User: The target is homeobox protein HD-7 from Encephalitozoon cuniculi.

Target sequence: MEVQAVLGMILLFHPERCSKKPGEKVRKSEFQKEVLKKVYQATPYPTWENKIDIGILISLSPRAVDIWFQNKRHINKGKNQGVDEAVESRTIDLQTIMSIVESTLRY

Starting minibinder: SKTPAEIKLILAELLSIMRLYKRIGMTQSAGNMLIIIGRFVKRERASPDIIRDTIEKVIDIIAAPN

Reply: All structures and binding effects here are predicted, not measured.

User: Does Leu20Trp/Gly25Asp/Thr27Val in the binder leave binding unchanged?

Reply: Yes, predicted binding is about unchanged. Trp20 keeps leucine's contacts and adds a hydrogen bond to the target's Leu105 backbone, Asp25 pairs with target Lys21, and Val27 nestles against target Phe13, Pro15 and Cys18. Losses elsewhere, including Arg43's salt bridge to target Glu49, may offset this. The start remains the baseline.

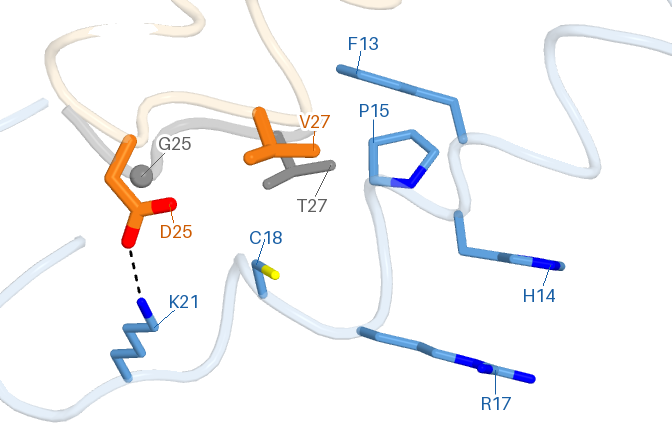
Thr27Val and Gly25Asp near target Phe13 and Lys21, with old side chains gray, new ones orange and target residues blue. Only one of the repeated predictions is pictured each time, with dashes for its possible hydrogen bonds; the text counts only contacts that most of the models share.

User: Is binding lost with Leu9Ser/Ile17Leu/Val41Met?

Reply: No, a gain is predicted, and this becomes the baseline. In helix 1, residue 17 trades target Met98 for Val101 while staying against Glu102. Ser9 and Met41 have little target contact, so leucine's shape may be what helps, though no variant isolates it.

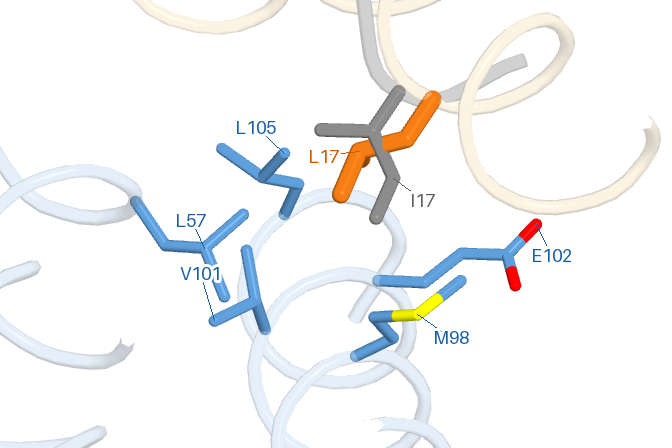
Ile17Leu near target Met98, Val101 and Glu102.

User: Determine whether binding rises after Tyr21Leu/Arg39Phe/Val58Tyr.

Reply: No, predicted binding falls sharply, with no reliable bound structure. Leucine cannot make Tyr21's hydrogen bond to the target's Leu57 backbone, nor phenylalanine Arg39's salt bridges to target Glu49 and Asp53. Either loss could matter, as could added bulk where Val58 meets target Met9.

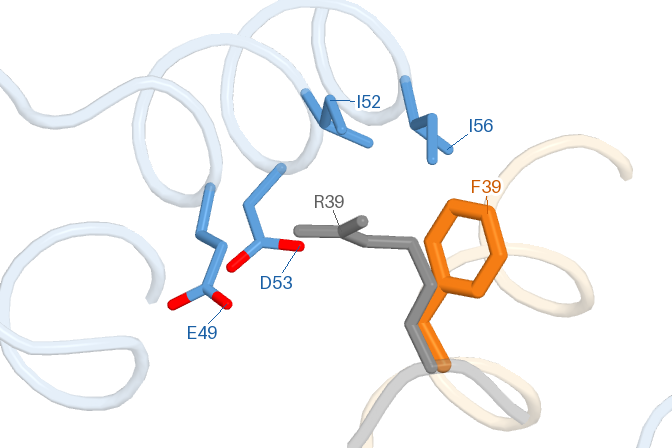
Arg39Phe with target Glu49 and Asp53.

User: If Ile10Thr/Ile36Leu goes into the binder, is the complex more or less stable?

Reply: More stable, as modelled, so both mutations carry forward. Thr10 stays against target Gln95 and adds a hydrogen bond. In helix 2, Leu36 keeps target Asp53, Ile56 and Leu57 and also reaches Leu94. The polar match, the extra hydrophobic contact or both may help.

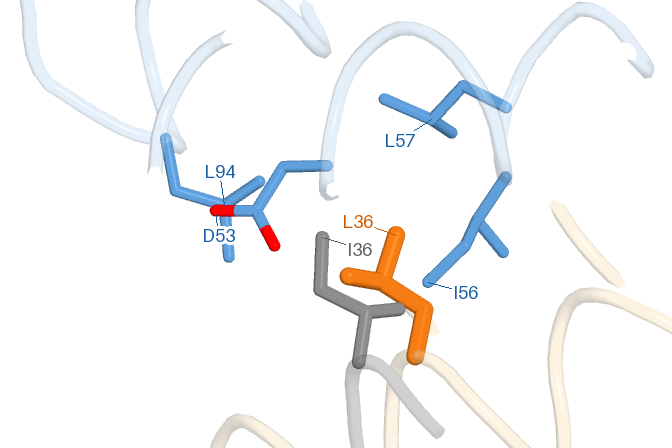
Ile36Leu among target Ile56, Leu57 and Leu94.

User: Tell me whether Leu14Ala/Ser29Glu/Leu34Val binds better or worse than the baseline.

Reply: Better, by prediction, making it the new baseline. Where Ser29 only grazes target Ser59, Glu29 hydrogen-bonds to it and forms a salt bridge with target Lys28, a plausible source of the gain. The smaller Ala14 keeps target Met98 but loses Leu94, and Val34 gives up a faint contact with target Met9.

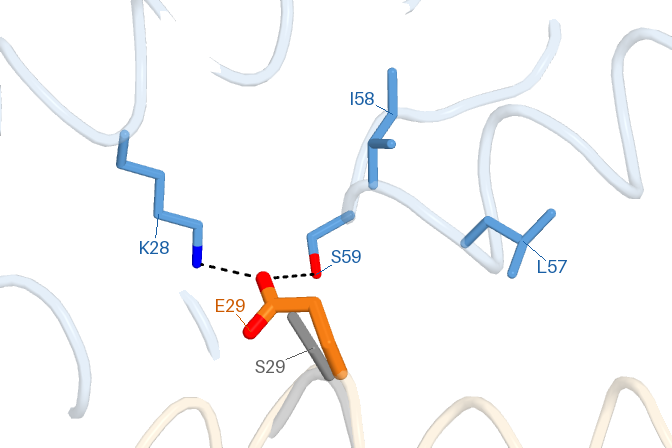
Ser29Glu beside target Lys28 and Ser59.

User: Is binding preserved, improved, or reduced following Met26Val/Leu36Met/Arg39His?

Reply: Greatly reduced in the prediction, and the binder shifts position. His39 offers a hydrogen bond to target Glu49 in place of arginine's salt bridges. Met36 loses target Asp53 and Leu57, and the binder's loop residue 26 leaves target Phe31 and Leu105. Weaker charge pairing and packing probably share the blame.

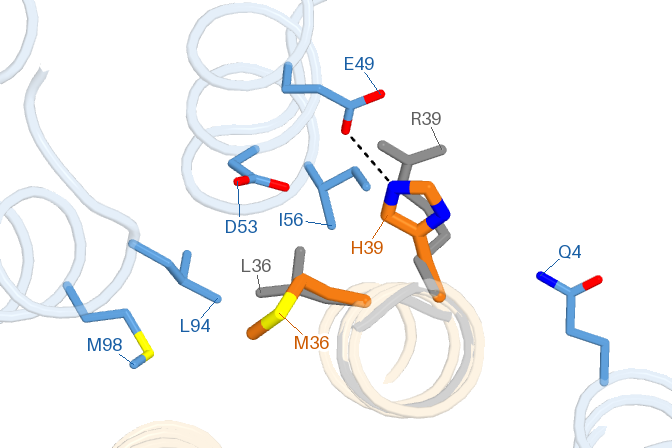
Leu36Met and Arg39His near target Glu49, Ile56 and Leu94.

User: Does Ala5Glu/Ser9Glu/Ile24Gln leave binding unchanged?

Reply: Yes, computed binding is about level, so the baseline stays. Binder positions 5 and 24 hardly engage the target before or after. Residues 9 and 10 lose their hydrogen bonds to target Gln95, which suggests these are dispensable.

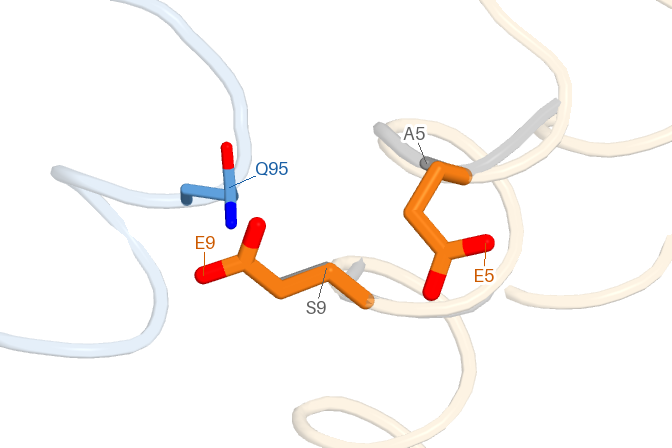
Ser9Glu and Ala5Glu with target Gln95.

User: Is binding lost with Leu20Asn/Ile24Tyr?

Reply: No, it is predicted to hold, and the baseline stands. Residue 20 swaps packing against target Leu105 for a hydrogen bond to Glu102. The larger Tyr24 now leans on that leucine, perhaps compensating.

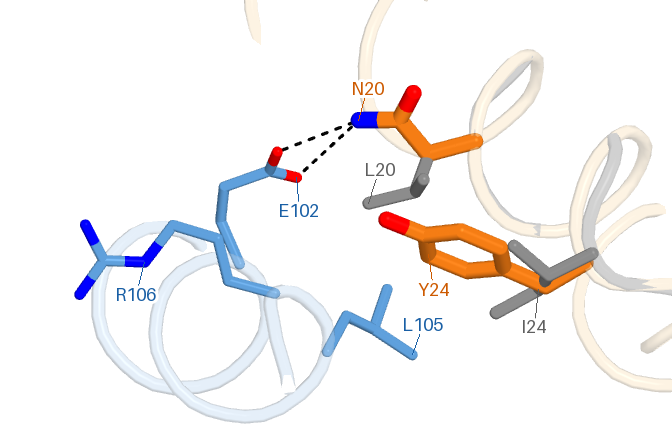
Leu20Asn and Ile24Tyr near target Glu102 and Leu105.

User: Determine whether binding rises after Glu13Ser/Ile24Ala/Ile55Thr.

Reply: No, modelled binding stays flat, so nothing carries forward. Ser13 still bonds to target Gln95 and removes a negative charge near Glu102, but loses Ser99 and Met98, possibly an even trade. Ala24 drops a marginal contact, while Thr55 in helix 3 meets target Val6.

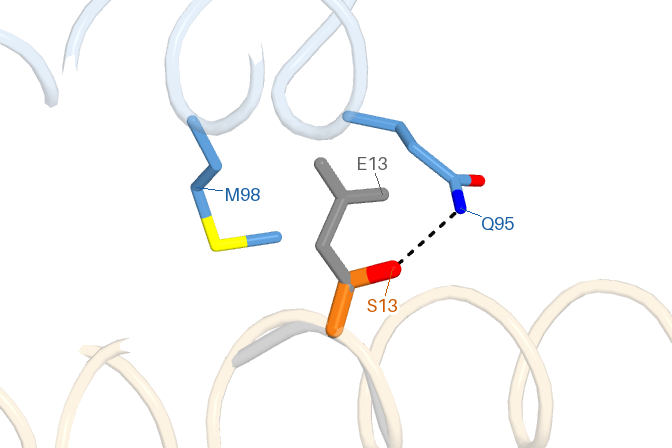
Glu13Ser beside target Gln95 and Met98.

User: With Thr3Ser/Glu13Ser/Glu29Tyr, would the complex be more or less stable?

Reply: About equally stable, as computed, leaving the baseline in place. Tyr29 replaces glutamate's salt bridge and hydrogen bond with broad packing across target Cys18, Lys28, Phe31, Ile58 and Ser59, which may be worth as much. Ser13 behaves as before, and position 3 stays off the interface.

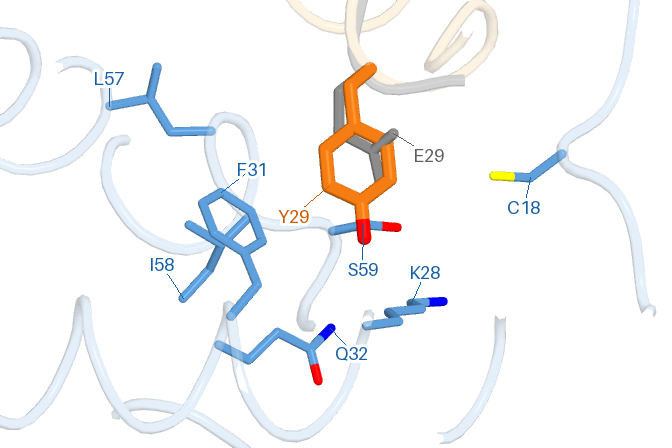
Glu29Tyr among target Lys28, Phe31 and Ile58.

User: Tell me whether Glu13Ser/Gln28Glu/Arg45Asn binds better or worse than the baseline.

Reply: Neither; predicted binding looks about equal, and the variant is set aside. Binder Glu28 gains a salt bridge to target Lys28, but that lysine already pairs with binder Glu29, so another acid may add little. Ser13 again keeps only target Gln95, and position 45 makes no lasting contact.

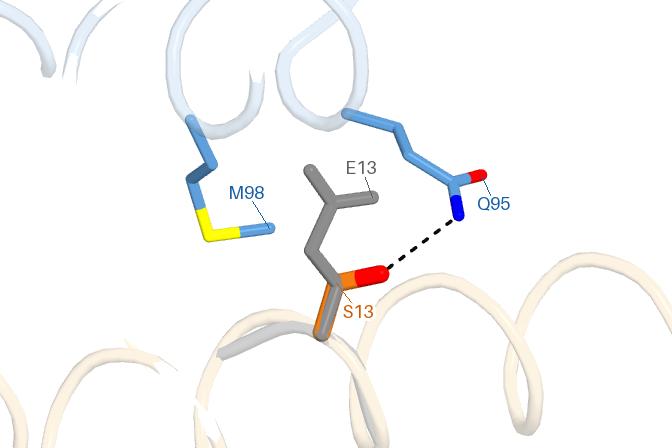
Glu13Ser near target Gln95 and Met98.

User: Is binding preserved, improved, or reduced following Glu13Trp/Leu17Phe/Leu36Arg?

Reply: Predicted binding is severely reduced, with no dependable structure to inspect. Arg36 would put a charge where leucine meets target Ile56, Leu57 and Leu94, and the rings at 13 and 17 might crowd target Met98. Both explanations are inferences from the old contacts.

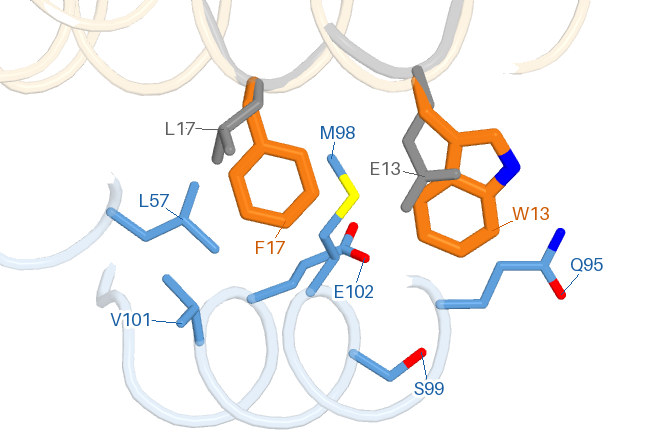
Leu17Phe and Glu13Trp with target Met98 and Val101.

User: Does Glu13Arg/Lys42Glu leave binding unchanged?

Reply: Yes, expected binding is much the same, so the baseline holds. Arg13 turns the like-charge pairing with target Glu102 into a salt bridge but loses Ser99. Residue 42, previously uninvolved, bonds to target Gln4 yet brings its acid near Glu2. These effects may cancel.

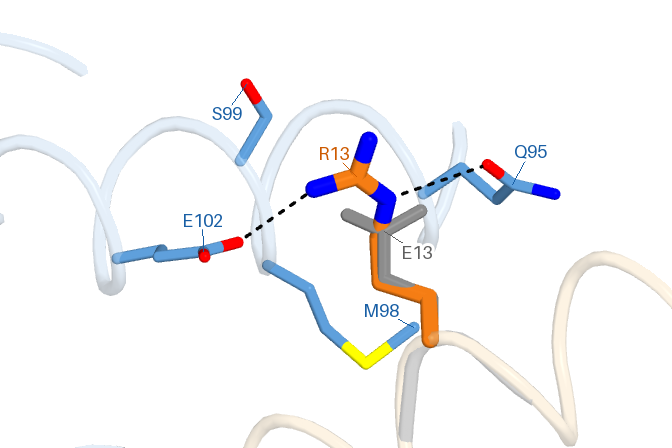
Glu13Arg near target Gln95 and Glu102.

User: Is binding lost with Ser9Leu/Glu13Phe/Glu29His?

Reply: No, it is preserved in the prediction, without displacing the baseline. Packing seems to substitute for polar bonds: Leu9 rests on target Gln95, Phe13 spreads over target Gln95, Met98, Ser99 and Glu102, and His29 lies against target Ile58 and Ser59.

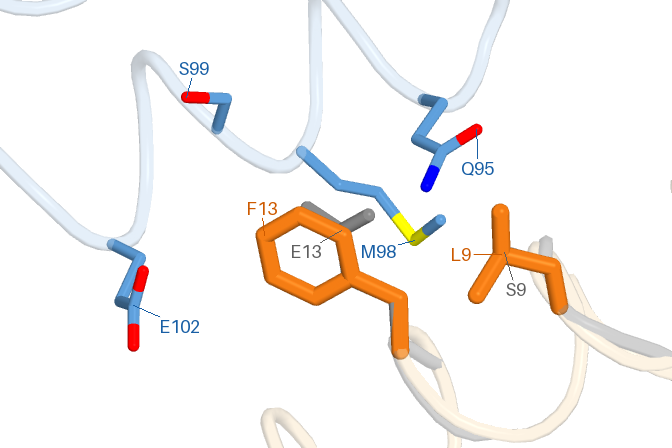
Glu13Phe and Ser9Leu along target Gln95, Met98 and Glu102.

User: Determine whether binding rises after Glu13Ser/Arg23Glu/Ile35Pro.

Reply: No, computed binding stays flat, and the baseline remains. Ser13 repeats its trade, and position 23 has no stable contact either way. Residue 35 goes from brushing target Ile56 to resting on Phe13. Proline usually strains a helix, and the contacts do not clearly explain why it is tolerated.

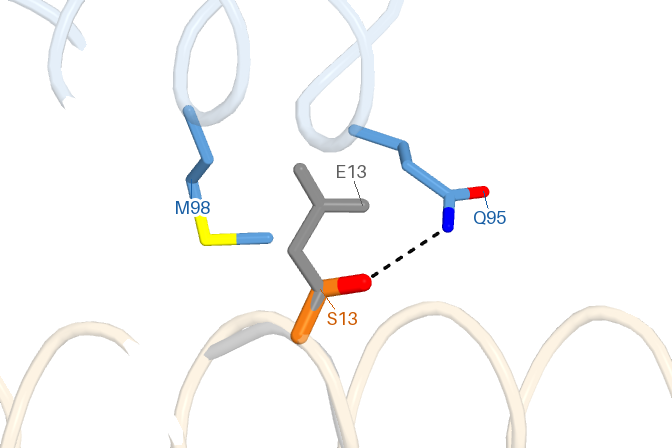
Glu13Ser with target Gln95 and Met98.

User: Would Leu20Asn/Glu29Asp/Arg39Trp make the complex more or less stable?

Reply: Far less stable, by prediction, with no trustworthy arrangement of the two proteins. Asn20 is tolerated in an earlier variant, and position 29 accepts other residues. Suspicion therefore falls on Trp39, which cannot form salt bridges with target Glu49 and Asp53, though the shorter Asp29 may contribute.

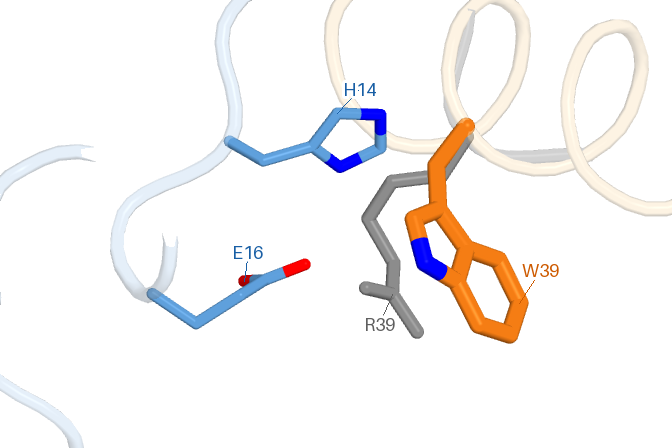
Arg39Trp with target His14 and Glu16.

User: Which design is best overall, and what does this target want?

Reply: The best carries Leu9Ser/Ile10Thr/Leu14Ala/Ile17Leu/Ser29Glu/Leu34Val/Ile36Leu/Val41Met and is predicted to bind far better than the start.

Its sequence: SKTPAEIKSTLAEALSLMRLYKRIGMTQEAGNMVILIGRFMKRERASPDIIRDTIEKVIDIIAAPN

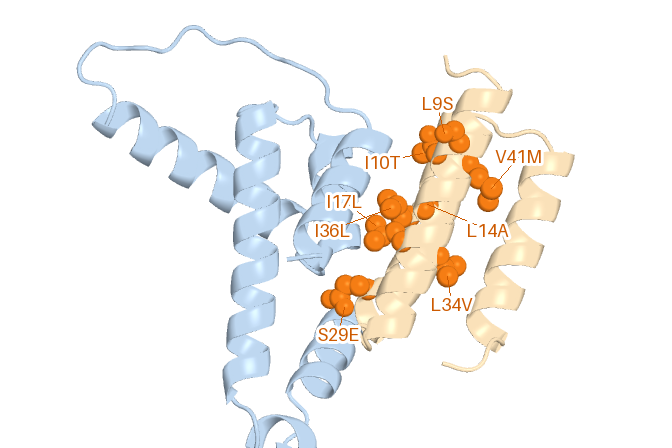
The final complex, with the target pale blue, the binder pale orange and mutated side chains as orange spheres.

The predictions favor hydrophobic packing bordered by matching charges. In helix 1, that means Ala14 and Leu17 against target Met98, with the leucine also reaching Val101. Tyr21 and the loop's Met26 cover target Phe31 and Leu105, and the tyrosine bonds to the target's Leu57 backbone. In helix 2, Met33, Leu36 and Phe40 cover the patch formed by target Ile56, Leu57 and Leu94, while Arg39 and Arg43 pair with target Glu49 and Asp53.

Thr10 and Glu29 suit their polar neighbors on the target, but binder positions 9, 13, 20, 24 and 29 accept varied side chains, and extra salt bridges do not guarantee a predicted gain. The predictions argue against replacing Arg39, and against methionine or arginine at 36: every such variant fares far worse, though always alongside other mutations.